The target is a BFN domain-containing protein from Micrococcaceae.

Target sequence: MIPVSITGVRVELPSTQPVVLVGEIEGNRQIPIWIGAPEASAIAMAQQGIETERPLTHDLFINTLAATGVSIDRVEINRVEGAVFYSSLVLSNGSRIDARTSDALALSLRAGAPVFCDESVMEETGIVPERVDDDVIEDEEKLKEFREFLDTIDPEDFAS

Starting binder sequence: RSRRERIVELLRSYLEDYIRLLRERERPYLTLTIESDSGKQYVIEFFLDPDGDVHVFLFLPDGSVFVFTVPN

Predicted starting complex, target first:
Amino acid sequence: MIPVSITGVRVELPSTQPVVLVGEIEGNRQIPIWIGAPEASAIAMAQQGIETERPLTHDLFINTLAATGVSIDRVEINRVEGAVFYSSLVLSNGSRIDARTSDALALSLRAGAPVFCDESVMEETGIVPERVDDDVIEDEEKLKEFREFLDTIDPEDFAS
Amino acid sequence: RSRRERIVELLRSYLEDYIRLLRERERPYLTLTIESDSGKQYVIEFFLDPDGDVHVFLFLPDGSVFVFTVPN
């Protein structure tokens, strides 16, 4: 099992599925996991320390466990089939609970529980970020036009 | 066509070489940092999903994110 952490959440208005990035703590590989909007929101809120007046579903789940004397010891990302990731919540009472990885990650942040990834999942789906620069565009006129075009883009253009 | 659709069309045109480069990689994730003409910094991320579609995330200077997909 490889220790991993959530390195970011990428969210689009409203026509594409969000993606969460899960990266090796001691390494450079990252796993992109496409998730639902509710889970992406839950992850983003936890990372930013945003708390609501009333508990949301993932908060309620943690509160319910705590009321019964149980905590989450860790999250394990066990396997992937196609684009579907399978995870387990490993509980303090020894129970293993099957979970969508998106929910397991949202819960891990709230519980302060470590996340681990099976080596096979990282081997199959792990990617290494590659930095590129503007020299991939060899046409200098095209590059100049692109730089000018970027100045015309406004956040309001995407909010419609 | 909406302004969003026109912007997407232009972005696909300007970024076509990066999308091609991404598809040539075996598990590609590209990150581009580029300055606009006025000196504003943009970050663009490219992901290839298991179906072969390319997801492009454009990070605007104010922190907002625009995303579009280029089908396989």
């Amino acid at each position: 099992m490889i220790p991993v952490s959530i390195t970011g959440v990428r969210v689009e208005l409203p026509s594409t599925q969000p993606v969460v990035l899960v990266g090796e703590i001691e390494g450079n590989r990252q796993i992109p996991i496409w998730i639902g909007a509710p889970e992406a929101s839950a992850i983003a809120m936890a990372q930013q320390g945003i708390e609501t007046e009333r508990p949301l579903t993932h908060d309620l789940f943690i509160n319910t466990l705590a009321a019964t004397g149980v905590s989450i010891d860790r999250v394990e990302i066990n396997r992937v089939e196609g684009a579907v990731f399978y995870s387990s919540l490993v509980l303090s009472n020894g129970s293993r609970i099957d979970a969508r990885t998106s929910d397991a990650l949202a819960l891990s942040l709230r519980a302060g529980a470590p996340v681990f990834c099976d080596e096979s999942v990282m081997e199959e789906t792990g990617i290494v970020p590659e930095r590129v620069d503007d020299d991939v565009i060899e046409d200098e006129e095209k590059l100049k036009e692109f730089r000018e075009f970027l100045d015309t883009i406004d956040p309001e253009d995407f909010a419609s | 066509r909406s302004r969003r659709e026109r912007i997407v069309e232009l972005l696909r045109s300007y970024l076509e070489d990066y999308i091609r480069l991404l598809r040539e990689r075996e598990r590609p994730y590209l990150t581009l940092t580029i300055e606009s003409d006025s000196g504003k910094q943009y970050v663009i991320e490219f992901f290839l999903d298991p179906d072969g579609d390319v997801h492009v995330f454009l990070f605007l200077p104010d922190g907002s994110v625009f995303v579009f997909t280029v089908p396989n």

All structures and binding effects described here are computed predictions, and none has been measured.

Q: In the starting binder, R27 rests on target I127 and V67 on target E12. What do the changes R27V and V67A do?

A: The candidate is level with the start by the score, so the start remains the parent, the design to beat. V27 lies against target E130, and A67 still reaches E12, suggesting that a small side chain suffices there.

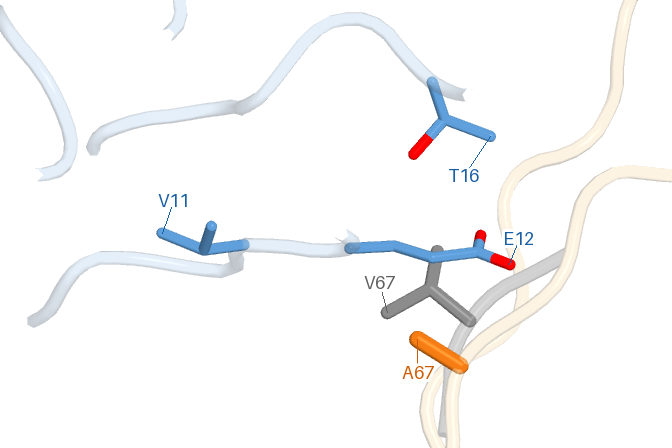
V67A beside target V11, E12 and T16, with the old side chain gray, the new one orange and target residues blue. Only one of the repeated predictions is pictured each time, with dashes for its possible hydrogen bonds; the text counts only contacts that most of the models share.

Q: Binder F57 lies against target R10 and V19, and V67 against E12. How does F57Y fare together with V67A?

A: By the score it is superior, and it becomes the parent. Y57 contacts target R10, E12 and T16 and hydrogen-bonds to T16, while A67 stays on E12. The added hydroxyl plausibly suits this polar patch, though neither change is tested alone.

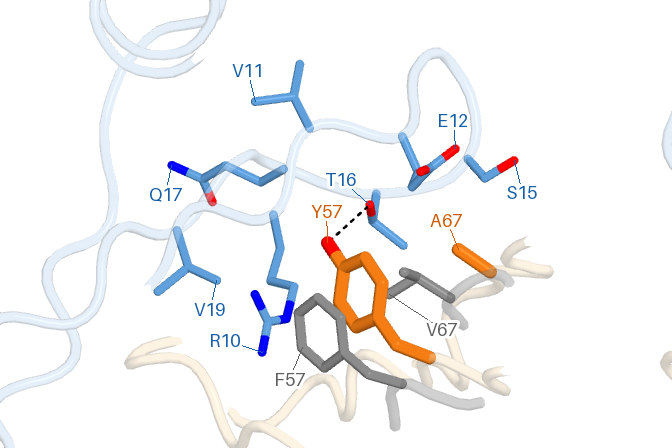
F57Y and V67A near target R10, E12, T16 and V19.

Q: Binder Y42 touches target L150 and hydrogen-bonds to its backbone, while F66 sits on target F158. What follows from Y42F and F66A?

A: The score hardly moves, and the parent stays. F42 loses the hydrogen bond but keeps L150, and A66 still touches F158. Neither the hydroxyl at 42 nor the ring at 66 appears essential.

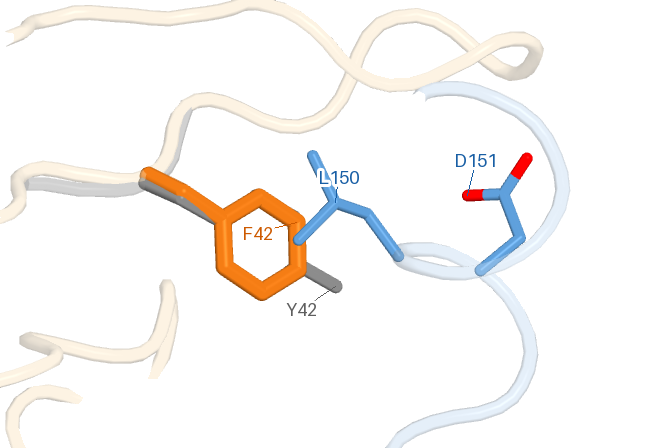
Y42F beside target L150 and D151.

Q: Binder S38 hydrogen-bonds to target D151, and Y57 to target T16. What happens with S38T and Y57F?

A: This candidate ties with the parent, which is kept. T38 still bonds to D151, while F57 touches target R10 and V11 and loses T16. Either the tyrosine's hydrogen bond is worth less than it seemed, or T38 makes up for it.

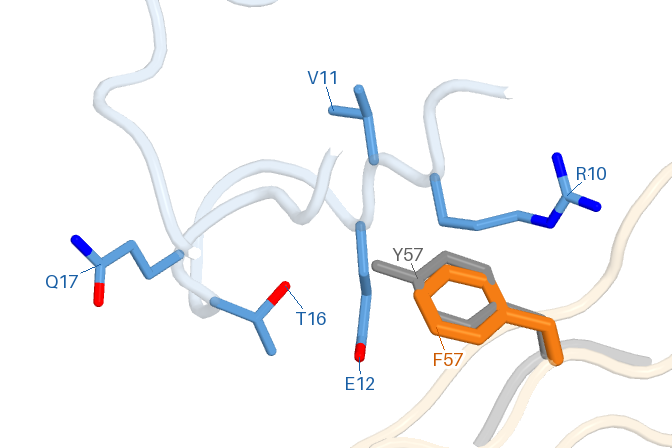
Y57F among target R10, V11, E12 and T16.

Q: Binder R27 now forms a salt bridge with target E130, and F47 spans target R10, V19, L21 and W34. How do R27I and F47I compare?

A: The pair is inferior by the score and is dropped. I27 touches E130 without a charge to pair with it, and I47 reaches only L21 and W34. Since valine was tolerated at 27, the loss of the broad ring at 47 is the likelier cause.

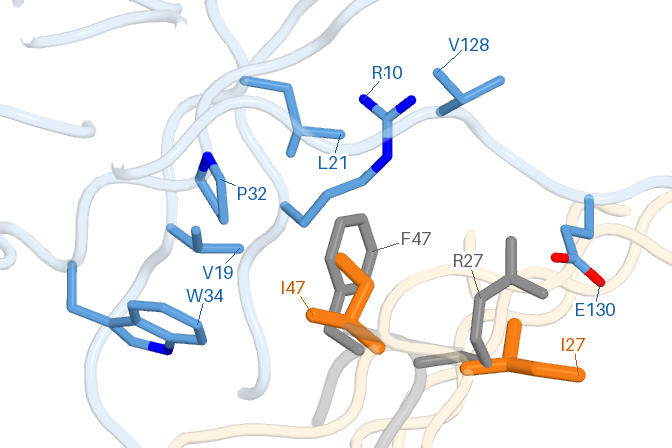
F47I and R27I with target R10, V19, L21, W34 and E130.

Q: Binder R3 pairs with target D157, Y14 lies across K142, E145, F146 and F149, P28 touches I127, and T33 grazes V132. What comes of R3Q, Y14W, P28E and T33L?

A: The result is far inferior by the score, and the parent stands. The binder cannot be placed on the target with confidence, so there are no contacts to explain the drop or single out a change.

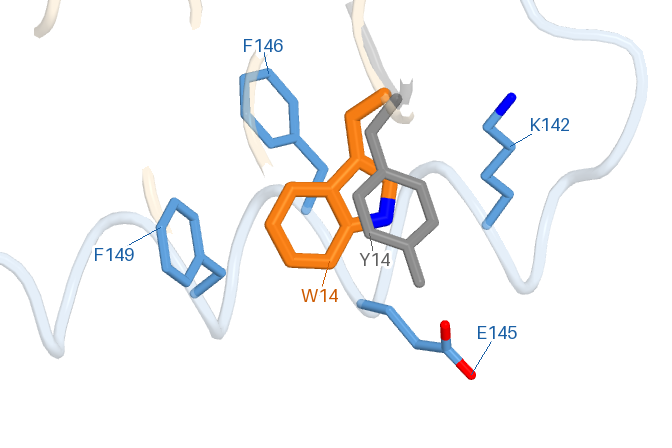
Y14W with target K142, E145, F146 and F149.

Q: Binder E45 makes a salt bridge with target R10, and V65 only brushes target E12 and F158. Where do E45W and V65R leave the design?

A: They leave it far inferior by the score, and neither is kept. W45 lies on target L21 and Q30, and R65 hydrogen-bonds to the backbone of target T7. These contacts probably cannot replace the charge pair with R10, although R65 may share the blame.

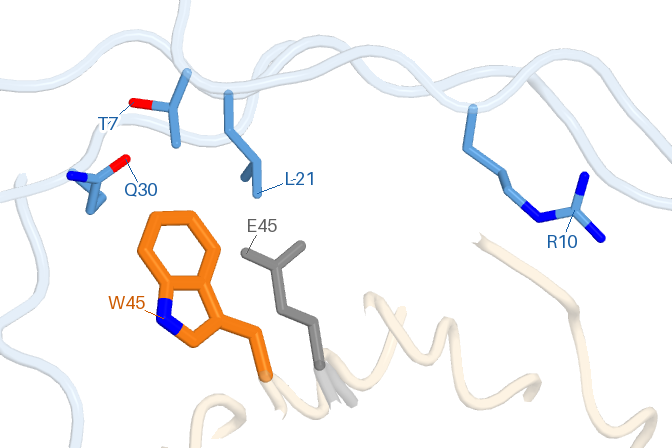
E45W near target T7, R10, L21 and Q30.

Q: Binder Y29 rests on target L21, I127 and P129, and F66 on F158. What is the effect of Y29I with F66L?

A: The score rates this candidate superior, making it the new parent. I29 contacts target P32, I127 and P129 and forms a backbone hydrogen bond with E130, while L66 stays on F158. Isoleucine favors strand geometry and may fit this nonpolar patch better than a bulky ring.

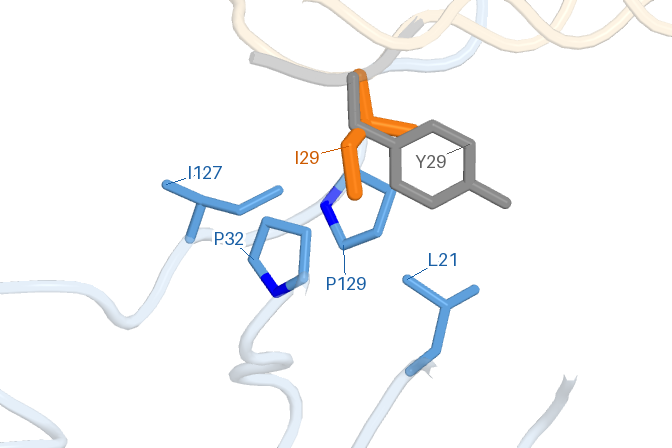
Y29I among target L21, P32, I127 and P129.

Q: Binder L10 touches target F149, P28 touches I127, T31 pairs its backbone with E130 and V132, and T33 skims V132 and D133. How do L10A, P28G, T31I and T33D perform?

A: Together they are superior by the score, and all four pass into the parent. I31 keeps the backbone pairing and adds side-chain contact with target P129 and R131, and D33 forms a salt bridge with R131. A10 still touches F149, while G28 nearly leaves I127. Binder R27 now hydrogen-bonds to the backbone of target E123 and E124. A closer fit around R131 is a plausible reason, but the credit cannot be divided.

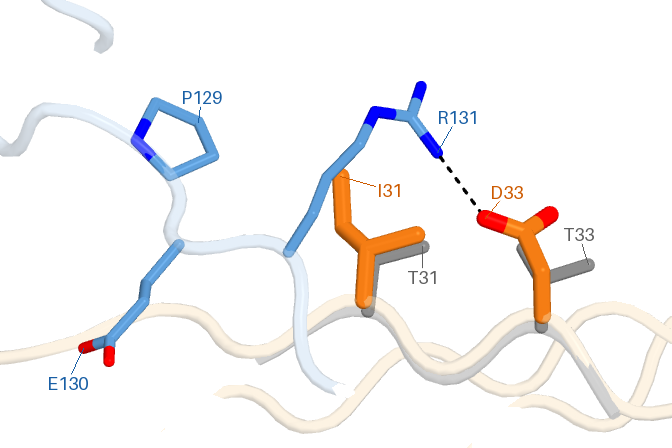
T31I and T33D along target P129, E130 and R131.

Q: Binder A10 touches target F149, G28 grazes I127, and F59 lies on R10. Binder Y18 covers target V132, V136 and I137 and bonds to the D133 backbone. What do A10R, Y18E, G28K and F59D bring?

A: They give a candidate inferior by the score, which is set aside. Binder R10 stays on F149, K28 touches I127, and D59 gains a salt bridge with target R10. E18, however, scarcely reaches V136 and I137. Trading an aromatic ring for a charge on that nonpolar patch may outweigh the new bridge.

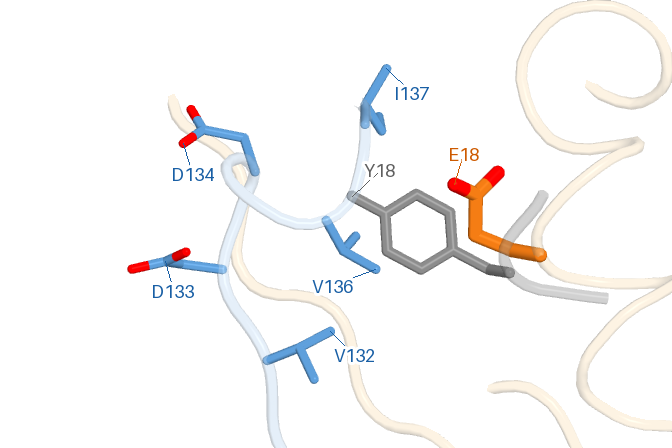
Y18E near target V132, D133, V136 and I137.

Q: Binder R3 pairs with target D157, I7 touches F149, I153 and D157, R27 bonds to the backbone of E123, E124 and G126, and I29 rests on I127 and P129. What about R3Y, I7L, R27T and I29L?

A: By the score this set is inferior, so the parent holds. L7 and L29 make much the same contacts as before. Y3 swaps the salt bridge for a hydrogen bond to the target D154 backbone, and T27 loses all three backbone bonds. Removing the two arginines is the likeliest cost.

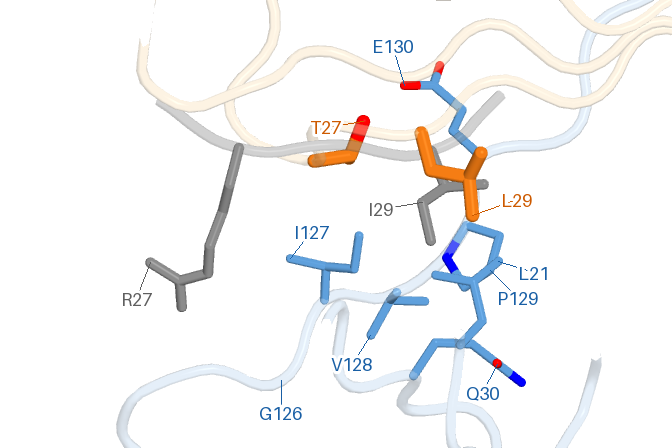
I29L and R27T near target G126, I127, P129 and E130.

Q: Binder Y18 covers target V132, V136 and I137, I29 and I31 flank P129, and S36 bonds to D151. How does the design respond to Y18A, I29H, I31H and S36Q?

A: It comes out far inferior by the score and is discarded. A18 retains only V136. Both histidines keep the backbone pairing, H31 bonds to target R131 but leaves P129, and Q36 adds bonds to target R147. The extra hydrogen bonds apparently do not repay the lost nonpolar contact.

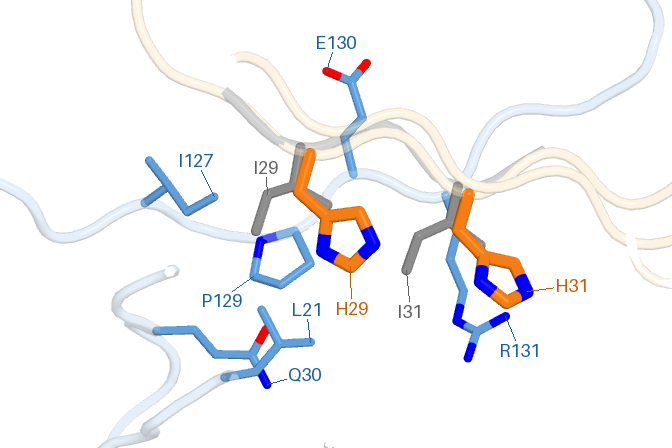
I29H and I31H beside target I127, P129, E130 and R131.

Q: Binder R25 forms a salt bridge with target E130, and S64 lightly touches target P155. What results from R25K and S64V?

A: The score cannot separate this candidate from the parent, which stays. K25 preserves the bridge, so either positive side chain seems to serve. V64 settles on target P155 and F158 with no evident gain.

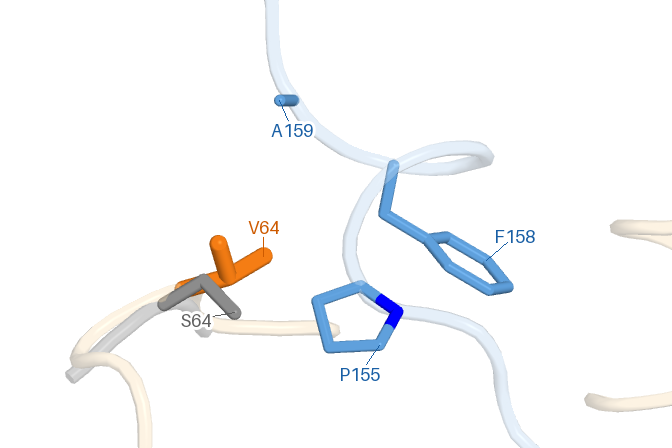
S64V near target P155, F158 and A159.

Q: Binder L32 contacts target V132 and D133, and E45 pairs with target R10. How do L32V and E45Y turn out?

A: Far inferior by the score, they are not carried forward. V32 keeps only V132, and Y45 lies on target V9 and L21. As with tryptophan, a ring at 45 forfeits the salt bridge, which probably matters more than the shorter side chain at 32.

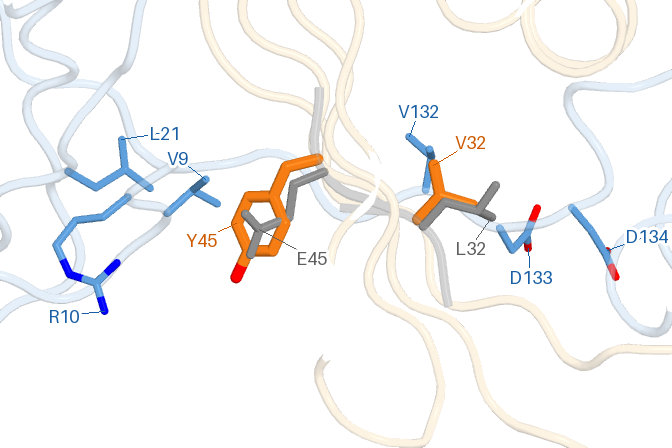
L32V and E45Y with target V9, R10, L21, V132 and D133.

Q: Binder R4 bonds to target S15, I7 and Y14 share F149, and I31 touches P129 and R131. What happens under R4Y, I7W, Y14W and I31V?

A: The candidate is inferior by the score, and the parent is unchanged. Y4 and W7 reach target F158, and W14 keeps the tyrosine's partners. Yet the S15 bond is gone, and V31 retains only its backbone pairing. Those losses may explain why the added aromatic bulk does not pay.

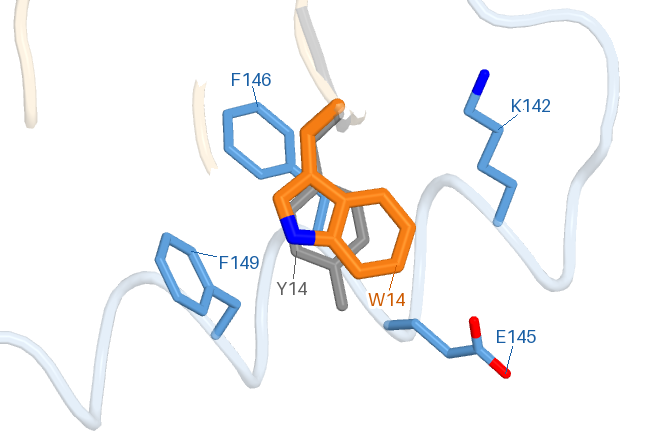
Y14W against target K142, E145, F146 and F149.

Q: Binder L66 sits on target F158, and T69 bonds to the backbone of target S15. What do L66F and T69V do?

A: They score about even with the parent and are not adopted. F66 stays on F158, and V69 trades the hydrogen bond for contact with target T16. Position 66 again looks tolerant, hinting that Y29I supplied the earlier gain when paired with F66L.

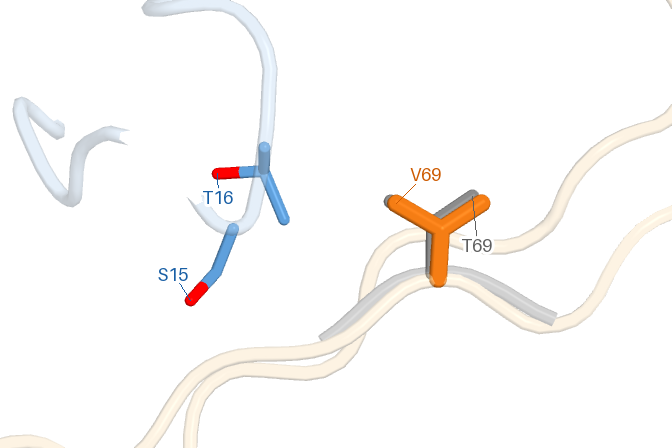
T69V beside target S15 and T16.

Q: Binder R27 bonds to the target backbone at E123, E124 and G126, I31 touches P129 and R131, D33 pairs with R131, and E45 pairs with R10. What follows from R27E, I31Q, D33N and E45R?

A: The score places this candidate far below the parent, and it is dropped. E27 has no lasting target contact, Q31 keeps only backbone bonds, and N33 loses its salt bridge. R45 bonds to target Q30 in place of R10. Both charge reversals probably bring like charges together, though several losses overlap here.

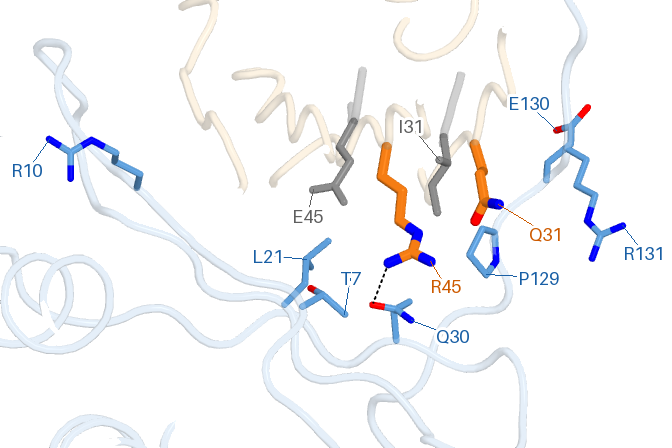
I31Q and E45R near target R10, Q30, P129 and R131.

Q: Binder I29 rests on target I127 and P129, and E45 pairs with target R10. How do I29V and E45K fare?

A: This pair is far inferior by the score, and the parent remains. V29 loses I127, and K45 finds no stable partner on the target. Every replacement of E45 loses the R10 bridge and accompanies a large drop, which points to that charge pair even though position 45 never changes alone.

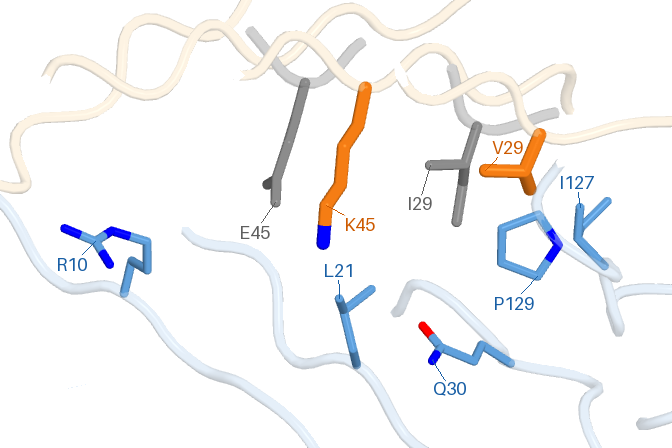
I29V and E45K near target R10, L21, I127 and P129.

The best design is the parent carrying L10A, P28G, Y29I, T31I, T33D, F57Y, F66L and V67A. It is far superior to the start by the score, and its interface is predicted with confidence.

Final binder sequence: RSRRERIVEALRSYLEDYIRLLRERERGILILDIESDSGKQYVIEFFLDPDGDVHVYLFLPDGSVLAFTVPN

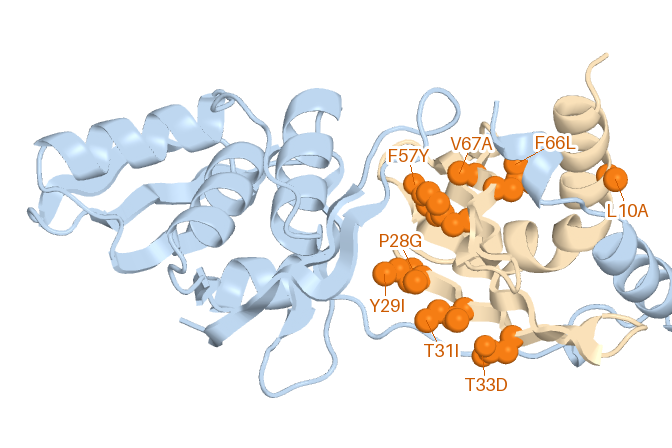
The whole final complex, with the target pale blue, the binder pale orange and side chains that differ from the start as orange spheres.

The predictions favor, most consistently, a glutamate at binder position 45 facing target R10. They also favor a binder strand that pairs with the target backbone at E130 and V132, with isoleucines at 29 and 31 around target P129 and an aspartate at 33 for target R131. Once that strand is in place, arginine at binder 27 appears useful for reaching the target backbone from E123 to G126.

Nonpolar target surfaces are predicted to want good coverage: binder Y18 over V132, V136 and I137, binder F47 over L21 and W34, and binder I7 and Y14 around F149. Binder positions 25, 38, 42, 57, 64, 66, 67 and 69 tolerate the modest swaps tried.

The predictions argue against aromatic or positive residues at binder 45, small or charged residues at 18, and polar residues at 29 and 31. Each of these is inferred from changes made in groups, and across those groups a new hydrogen bond or salt bridge seldom makes up for a well-matched contact lost elsewhere.